The binder covered a patch of loops and a short strand near the C-terminus of a Bacillota thiamine diphosphokinase, where exposed hydrophobic side chains lay among charged ones. It was a 66-residue minibinder that laid two helices across this surface. All structures and binding effects described here were predicted by computation, not measured.

Target: MKTLIITGGMIEADFALSFIRELKPDYILGVDKGLQFCYEYDIRPDYIVGDFDSLPGEILERYRQEGEIPIRTYNPVKDATDTKIALDKALEEGSTEIWILGATGTRIDHVVCNLQILKEAWEKKVPVWIVDSRNKIGLPVEKTFSLKKEEQYGTYVSLFPMGETVEGLTLKGFKYPLDHYQLKDREGLGVSNEITADVADVSWEQGVLLMIQSKD

Starting binder: ESPEVRRLKRQLRRLHAALLLVMAIDHRALRSGRDTGAEERARVAEWVRLNRQYKRVDAALERAEQ

Folding the sequences together gives this model.
Amino acid sequence: MKTLIITGGMIEADFALSFIRELKPDYILGVDKGLQFCYEYDIRPDYIVGDFDSLPGEILERYRQEGEIPIRTYNPVKDATDTKIALDKALEEGSTEIWILGATGTRIDHVVCNLQILKEAWEKKVPVWIVDSRNKIGLPVEKTFSLKKEEQYGTYVSLFPMGETVEGLTLKGFKYPLDHYQLKDREGLGVSNEITADVADVSWEQGVLLMIQSKD
Amino acid sequence: ESPEVRRLKRQLRRLHAALLLVMAIDHRALRSGRDTGAEERARVAEWVRLNRQYKRVDAALERAEQ
Repeated sequence: MKTLIITGGMIEADFALSFIRELKPDYILGVDKGLQFCYEYDIRPDYIVGDFDSLPGEILERYRQEGEIPIRTYNPVKDATDTKIALDKALEEGSTEIWILGATGTRIDHVVCNLQILKEAWEKKVPVWIVDSRNKIGLPVEKTFSLKKEEQYGTYVSLFPMGETVEGLTLKGFKYPLDHYQLKDREGLGVSNEITADVADVSWEQGVLLMIQSKD
Repeated sequence: ESPEVRRLKRQLRRLHAALLLVMAIDHRALRSGRDTGAEERARVAEWVRLNRQYKRVDAALERAEQ
């Protein structure tokens, strides 16, 4: 089951509409200001989360009058963040992959929080990707995988530990190959690499790998 | 910590810094568009040579710490 979360950060409409059309999600969660995008472009969510302080009341009222879409109102003082609540709901529904639009382009502290919550899905072996027009960000769940150059998200592949270290990082088919390299949380050799072979291989032995595919 | 381990750690840090410098030069050349294919191939070849040295020193350090 492919799940899409549309949250309240920056959404570039042309990119997002094209992305949604190609993704063909089975389940859509609308989160807080992300409902404005859903309303404006006639995207029907299957579940709604938010405190709704920043959403025009007519949008929320339209969804309430339809009566068919579950709405969860959360308390920002007592509850987890809206994106965390949406991620938990997506995992509970049995998602096999999760995609998040609108989790970037805002205050950087919010973006950092959005990255940190991905580890819960990683622990459950569910791939989760944050995407925007320039970035595809996630925690690969398989410790050995391949990337086809013709399917790359963008020119650059950057790798960071989600934690202190990633052990045994091996990159084959990249401009700057690595062989059982210990990737640390500072000055790592993983930033802005490029796929050069038709198929590139990534593997590591221990730790949680953060992968960012990006383009100018 | 033994003098050998300290020496190998210094050597590893120097090689790591050299690898970072090759990447920094490459990123600047790409952003400026002033790079030739021969210059790029030379930087990639330098990376490979330095990375081999890094791996050898890393293996020696692992043995010295056992």

Each design was compared with the parent sequence, meaning the best one up to that point. All swaps were in the binder, and residues numbered 175 and above belong to the target.

## Design 1: V22P/E40N

In the first helix, Val22 only grazed the target's Tyr176, while in the second, Glu40 formed a salt bridge with Lys175. Predicted affinity decreased sharply, and no reliable bound structure emerged. Proline tends to break a helix and asparagine cannot supply the lost charge, so either swap could have been responsible.

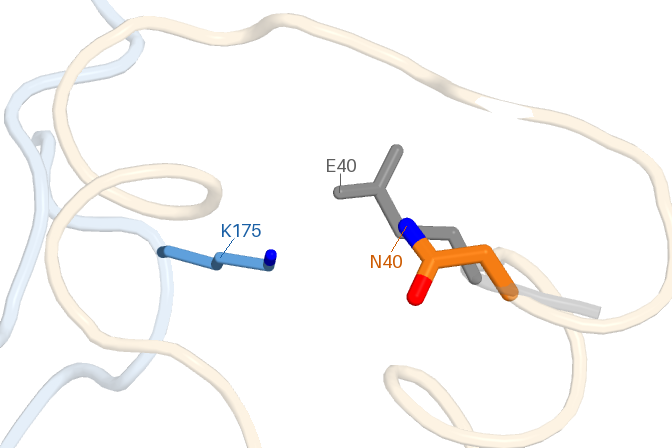
E40N laid onto the parent's pose near Lys175, with the old side chain in gray, the new one in orange and target residues in blue. These views use one predicted model apiece and draw its polar contacts as dashes; the text counts only contacts that most of the models share.

## Design 2: L19I/L20I

Both leucines sat in the first helix and rested against the target's Leu189. The double swap was predicted to bind worse, and its placement was uncertain. Isoleucine is just as greasy, but it branches next to the backbone, which may have suited the helix or the fit around Leu189 less well.

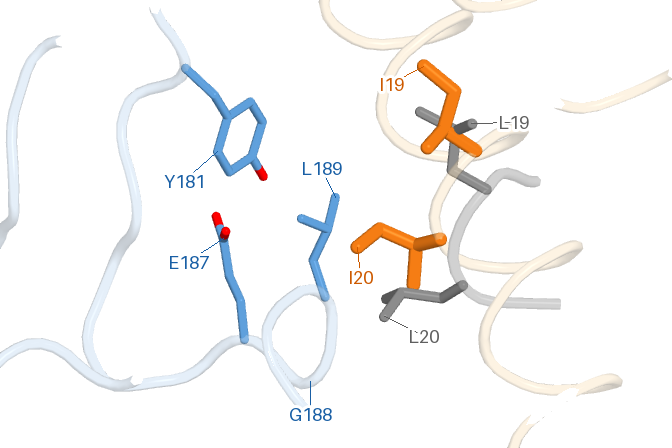
L19I/L20I beside the target's Tyr181, Glu187, Gly188 and Leu189.

## Design 3: L19V/D26N

Leu19 touched the target's Leu189. Asp26, two turns further along, made a salt bridge with Lys175 and a hydrogen bond to Tyr176. This design scored far below the parent sequence and could not be placed with confidence. Valine has less reach and asparagine has no charge, so both hydrophobic and ionic contacts may have suffered.

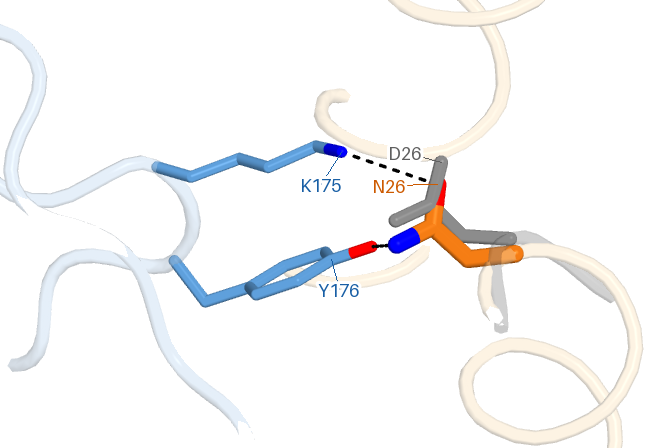
D26N beside the target's Lys175 and Tyr176.

## Design 4: L20R

Here Leu20, a neighbor of the target's Leu189, was swapped alone. Predicted affinity was essentially unchanged, and the parent sequence stayed. Arg20 still lay against Leu189 and added a salt bridge with Glu187. Its long stem apparently stood in for leucine, while the cost of pulling charged groups away from water may have offset the new pairing.

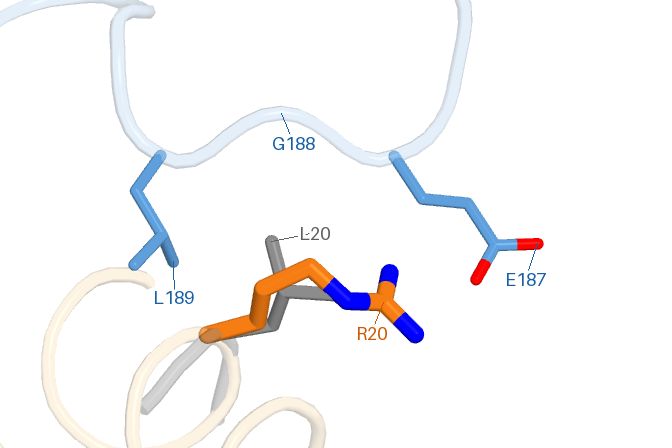
L20R with the target's Glu187, Gly188 and Leu189.

## Design 5: L20F

The same leucine, in contact with the target's Leu189, became an aromatic residue. The swap was expected to hurt binding, and it left no dependable pose. Since flexible arginine had been tolerated, a rigid, broad ring was probably the wrong shape for this spot.

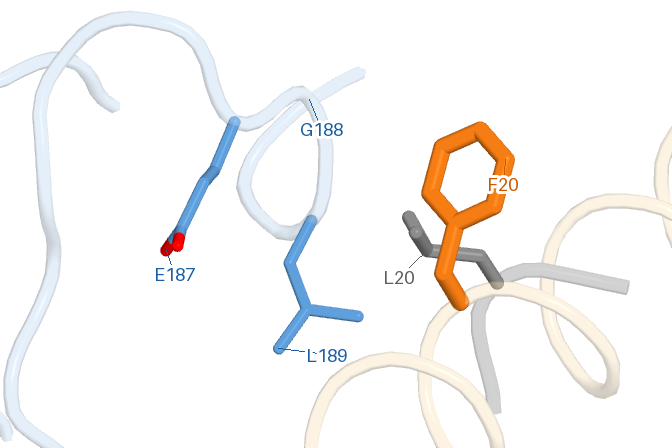
L20F next to the target's Glu187, Gly188 and Leu189.

## Design 6: V22I/L30F/W47H

Val22 and Leu30 lay at the fringe, the former brushing the target's Tyr176 and the latter Lys175 and Glu194. Trp47, in the second helix, covered Tyr176, Pro177 and Leu178. The trio was predicted to bind much worse, with no trustworthy complex to inspect. Shrinking tryptophan to a more polar histidine was the obvious suspect, though the other swaps could have contributed.

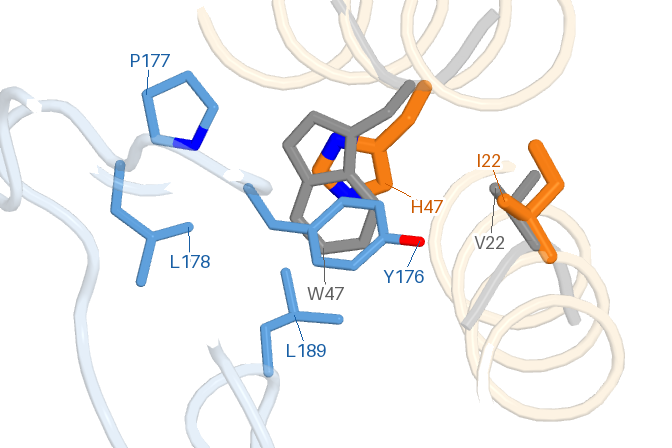
W47H and V22I laid onto the parent's pose, with the target's Tyr176, Pro177, Leu178 and Leu189.

## Design 7: W47Y/Y54R

Trp47 spanned the target's Tyr176 to Leu178, and Tyr54 leaned on Tyr181. Predicted affinity increased, making this the new parent sequence. Tyr47 gave up Leu178 but kept Tyr176 and Pro177, and it gained a hydrogen bond to the Pro177 backbone. Arg54 maintained the contact with Tyr181. A ring that both packs and hydrogen-bonds plausibly suited this loop, but the two swaps were not tested separately.

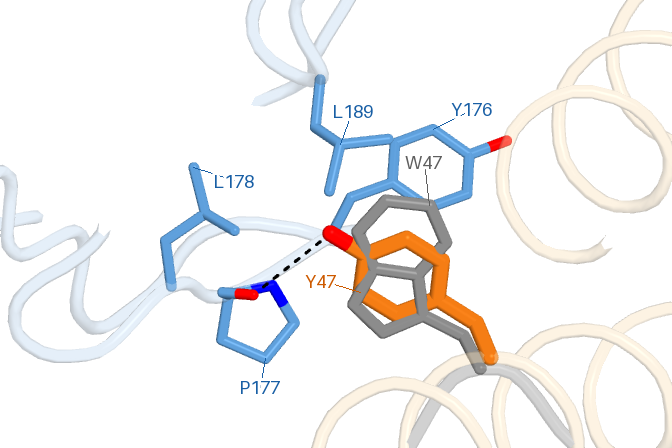
W47Y against the target's Tyr176, Pro177, Leu178 and Leu189.

## Design 8: L19F/M23E

Leu19 and Met23 both met the target's Leu189, and Met23 also reached Tyr176. The result scored well below the parent sequence, without a credible binding mode. Glutamate would have put a charge between two nonpolar surfaces, and phenylalanine may have crowded Leu189.

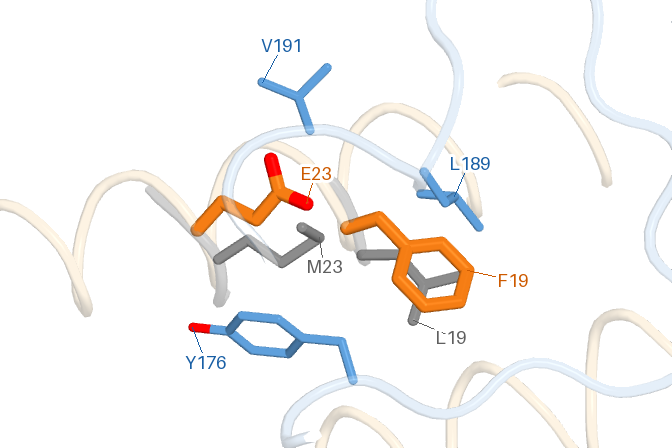
M23E and L19F laid onto the parent's pose, with the target's Tyr176, Leu189 and Val191.

## Design 9: D26F/Y47N

Asp26 held the target's Lys175 and Tyr176, while Tyr47 lay over Tyr176 and Pro177. Together the swaps were expected to hurt binding badly, and the pose was unresolved. The likely problem was that one removed a charge partner and the other an aromatic cover from the same loop.

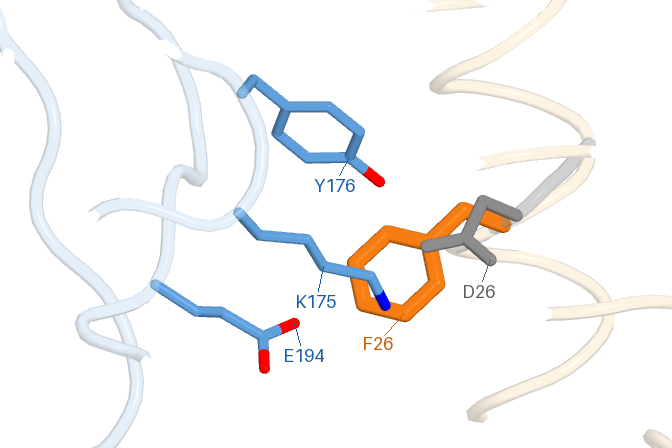
D26F laid onto the parent's pose near the target's Lys175, Tyr176 and Glu194.

## Design 10: K55R

In the parent sequence, Lys55 of the second helix formed a salt bridge with Asp179 on the target's strand. This single swap was predicted to bind better and was carried forward. Arg55 kept the bridge and also reached His180, while the neighboring Arg54 gained a hydrogen bond to the Asp179 backbone. The broader guanidinium group probably engaged more of the strand while preserving the positive charge.

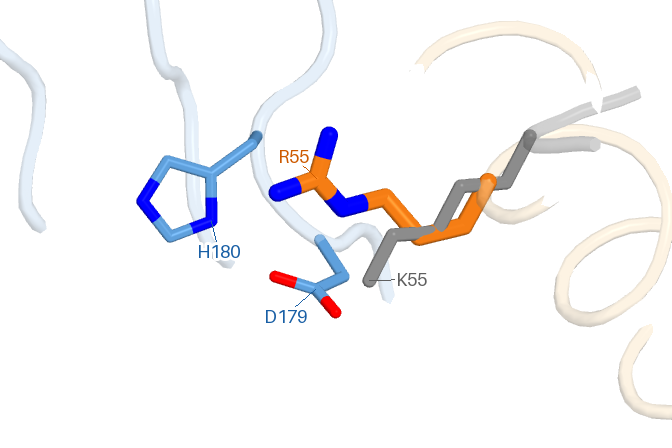
K55R with the target's Asp179 and His180.

## Design 11: L19M/L30N

Leu19 sat against the target's Leu189, whereas Leu30 hardly reached Lys175 and Glu194. The pair scored above the parent sequence and replaced it. Met19 and Asn30 had the same partners as before, so the contacts did not explain the gain. Flexible methionine may have fitted better, or a polar residue may have suited the charged rim.

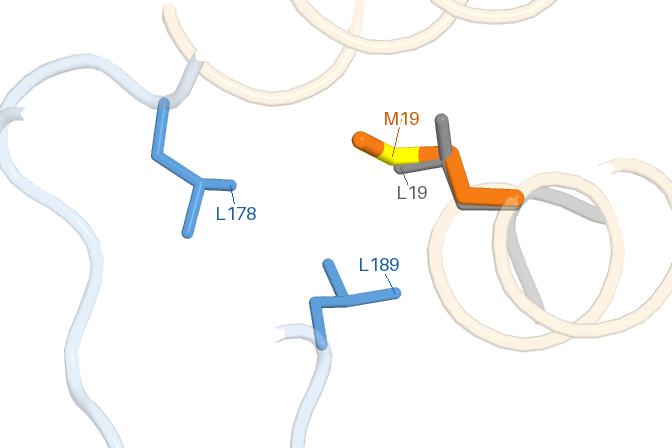
L19M beside the target's Leu178 and Leu189.

## Design 12: H27R/Y47F/R55Q

His27 touched the target's Tyr176 and hydrogen-bonded to the Ser192 backbone. Tyr47 bonded to the Pro177 backbone, and Arg55 paired with Asp179. Predicted affinity fell steeply. Arg27 bonded to the Val191 backbone instead, and Gln55 touched Asp179 without a salt bridge. Phe47 reached additional hydrophobic residues, Leu178 and Leu189, but both it and Asn51 lacked the hydrogen bond to Pro177. The extra packing apparently could not make up for the lost polar interactions.

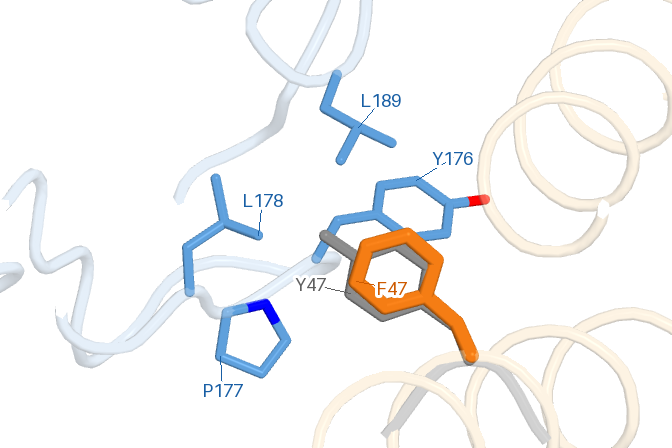
Y47F with the target's Tyr176, Pro177, Leu178 and Leu189.

## Design 13: N30L/R55L

Asn30 was only marginally in contact with the target, while Arg55 engaged Asp179 and His180. This design was predicted to bind far worse. The restored Leu30 remained peripheral, and Leu55 touched Asp179 with no charge to offer it, although Asn51 picked up a hydrogen bond there. Because earlier parent sequences had accommodated Leu30, losing the salt bridge was the likelier main cause.

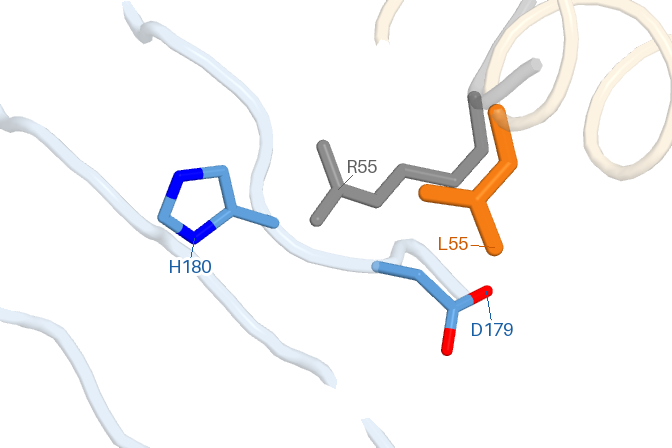
R55L beside the target's Asp179 and His180.

## Design 14: D26E/R55E

Asp26 and Arg55 formed salt bridges with the target's Lys175 and Asp179, respectively. The modelled outcome was a large decrease in affinity. Glu26 kept its bridge and its hydrogen bond to Tyr176 but came close to the negative Glu194, and Glu55 faced the equally negative Asp179. His27 and Arg54 also lost their hydrogen bonds to the target's backbone. Charge repulsion, particularly at position 55, offered a reasonable explanation.

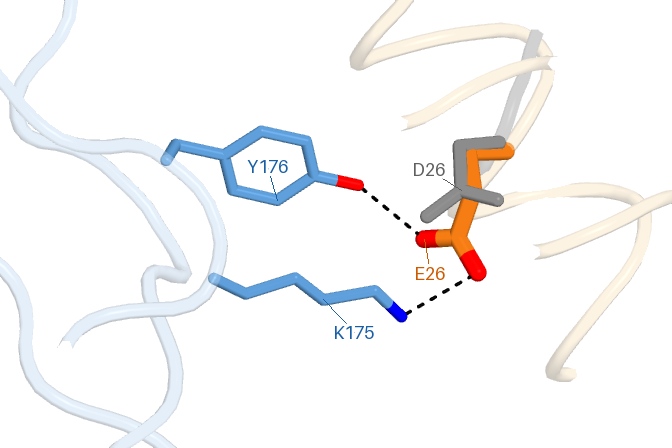
D26E with the target's Lys175 and Tyr176.

## Design 15: D35S/N51S/Q53E

Asn51 hydrogen-bonded to the backbone of the target's Pro177. Neither Asp35, in the connecting loop, nor Gln53, in the second helix, had a lasting target contact. The combination was expected to help binding and became the parent sequence. Ser51 retained the Pro177 bond, Ser35 and Glu53 stayed off the target, and Arg54 added a hydrogen bond to the His180 backbone. The smaller serine may have let the helix settle against the strand, though no swap could be credited individually.

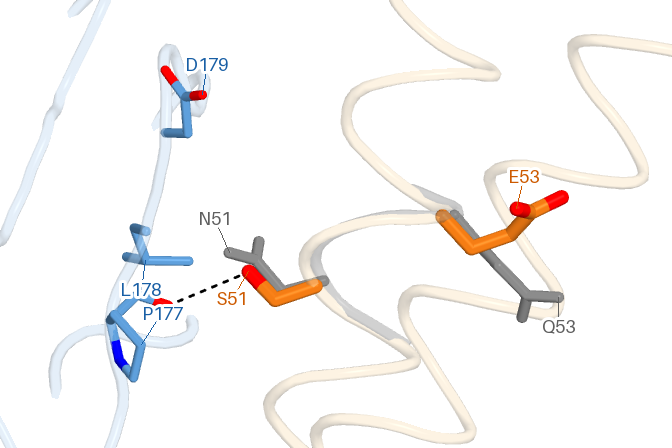
N51S and Q53E, with the target's Pro177, Leu178 and Asp179.

## The resulting binder and its interface

Design 15 was the best overall, carrying L19M/L30N/D35S/W47Y/N51S/Q53E/Y54R/K55R. It was predicted to bind far better than the starting binder, with a confidently modelled interface.

Final binder: ESPEVRRLKRQLRRLHAAMLLVMAIDHRANRSGRSTGAEERARVAEYVRLSRERRRVDAALERAEQ

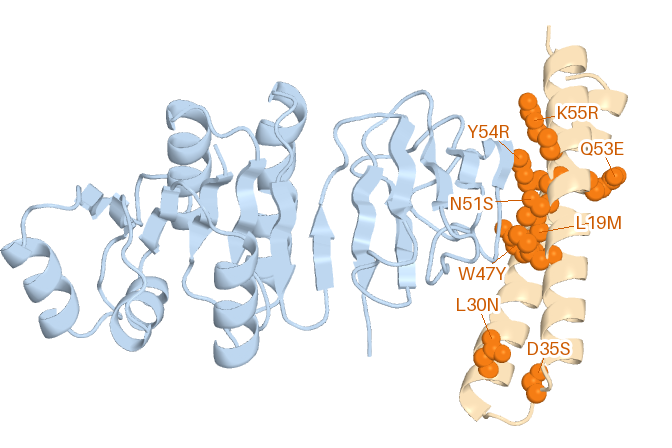
The whole final complex, with the target in pale blue, the binder in pale orange and side chains that differ from the start as orange spheres.

Along the binder's first helix, the predictions favored flexible nonpolar side chains around the target's Leu189 and Tyr176, supplied by Met19, Leu20 and Met23, with arginine also tolerated at 20. His16, never varied, hydrogen-bonded to Tyr181 and the Glu187 backbone, and His27 rested on Tyr176 and Ser192. Acidic Asp26 and Glu40 flanked the target's Lys175.

Along the second helix, the favored designs had tyrosine at 47 and a small hydrogen-bond donor at 51, both addressing the Pro177 backbone. Arg54 lay on Tyr181 and bonded to the strand's backbone. Arginine at 55, opposite Asp179, was the only swap predicted to help when made alone.

The clearest thing to avoid was phenylalanine at 20. Combined swaps also argued, less directly, against a neutral or acidic residue at 55, replacing Asp26, a charge at 23, β-branched or aromatic residues at 19, small polar residues at 47 and proline within the first helix.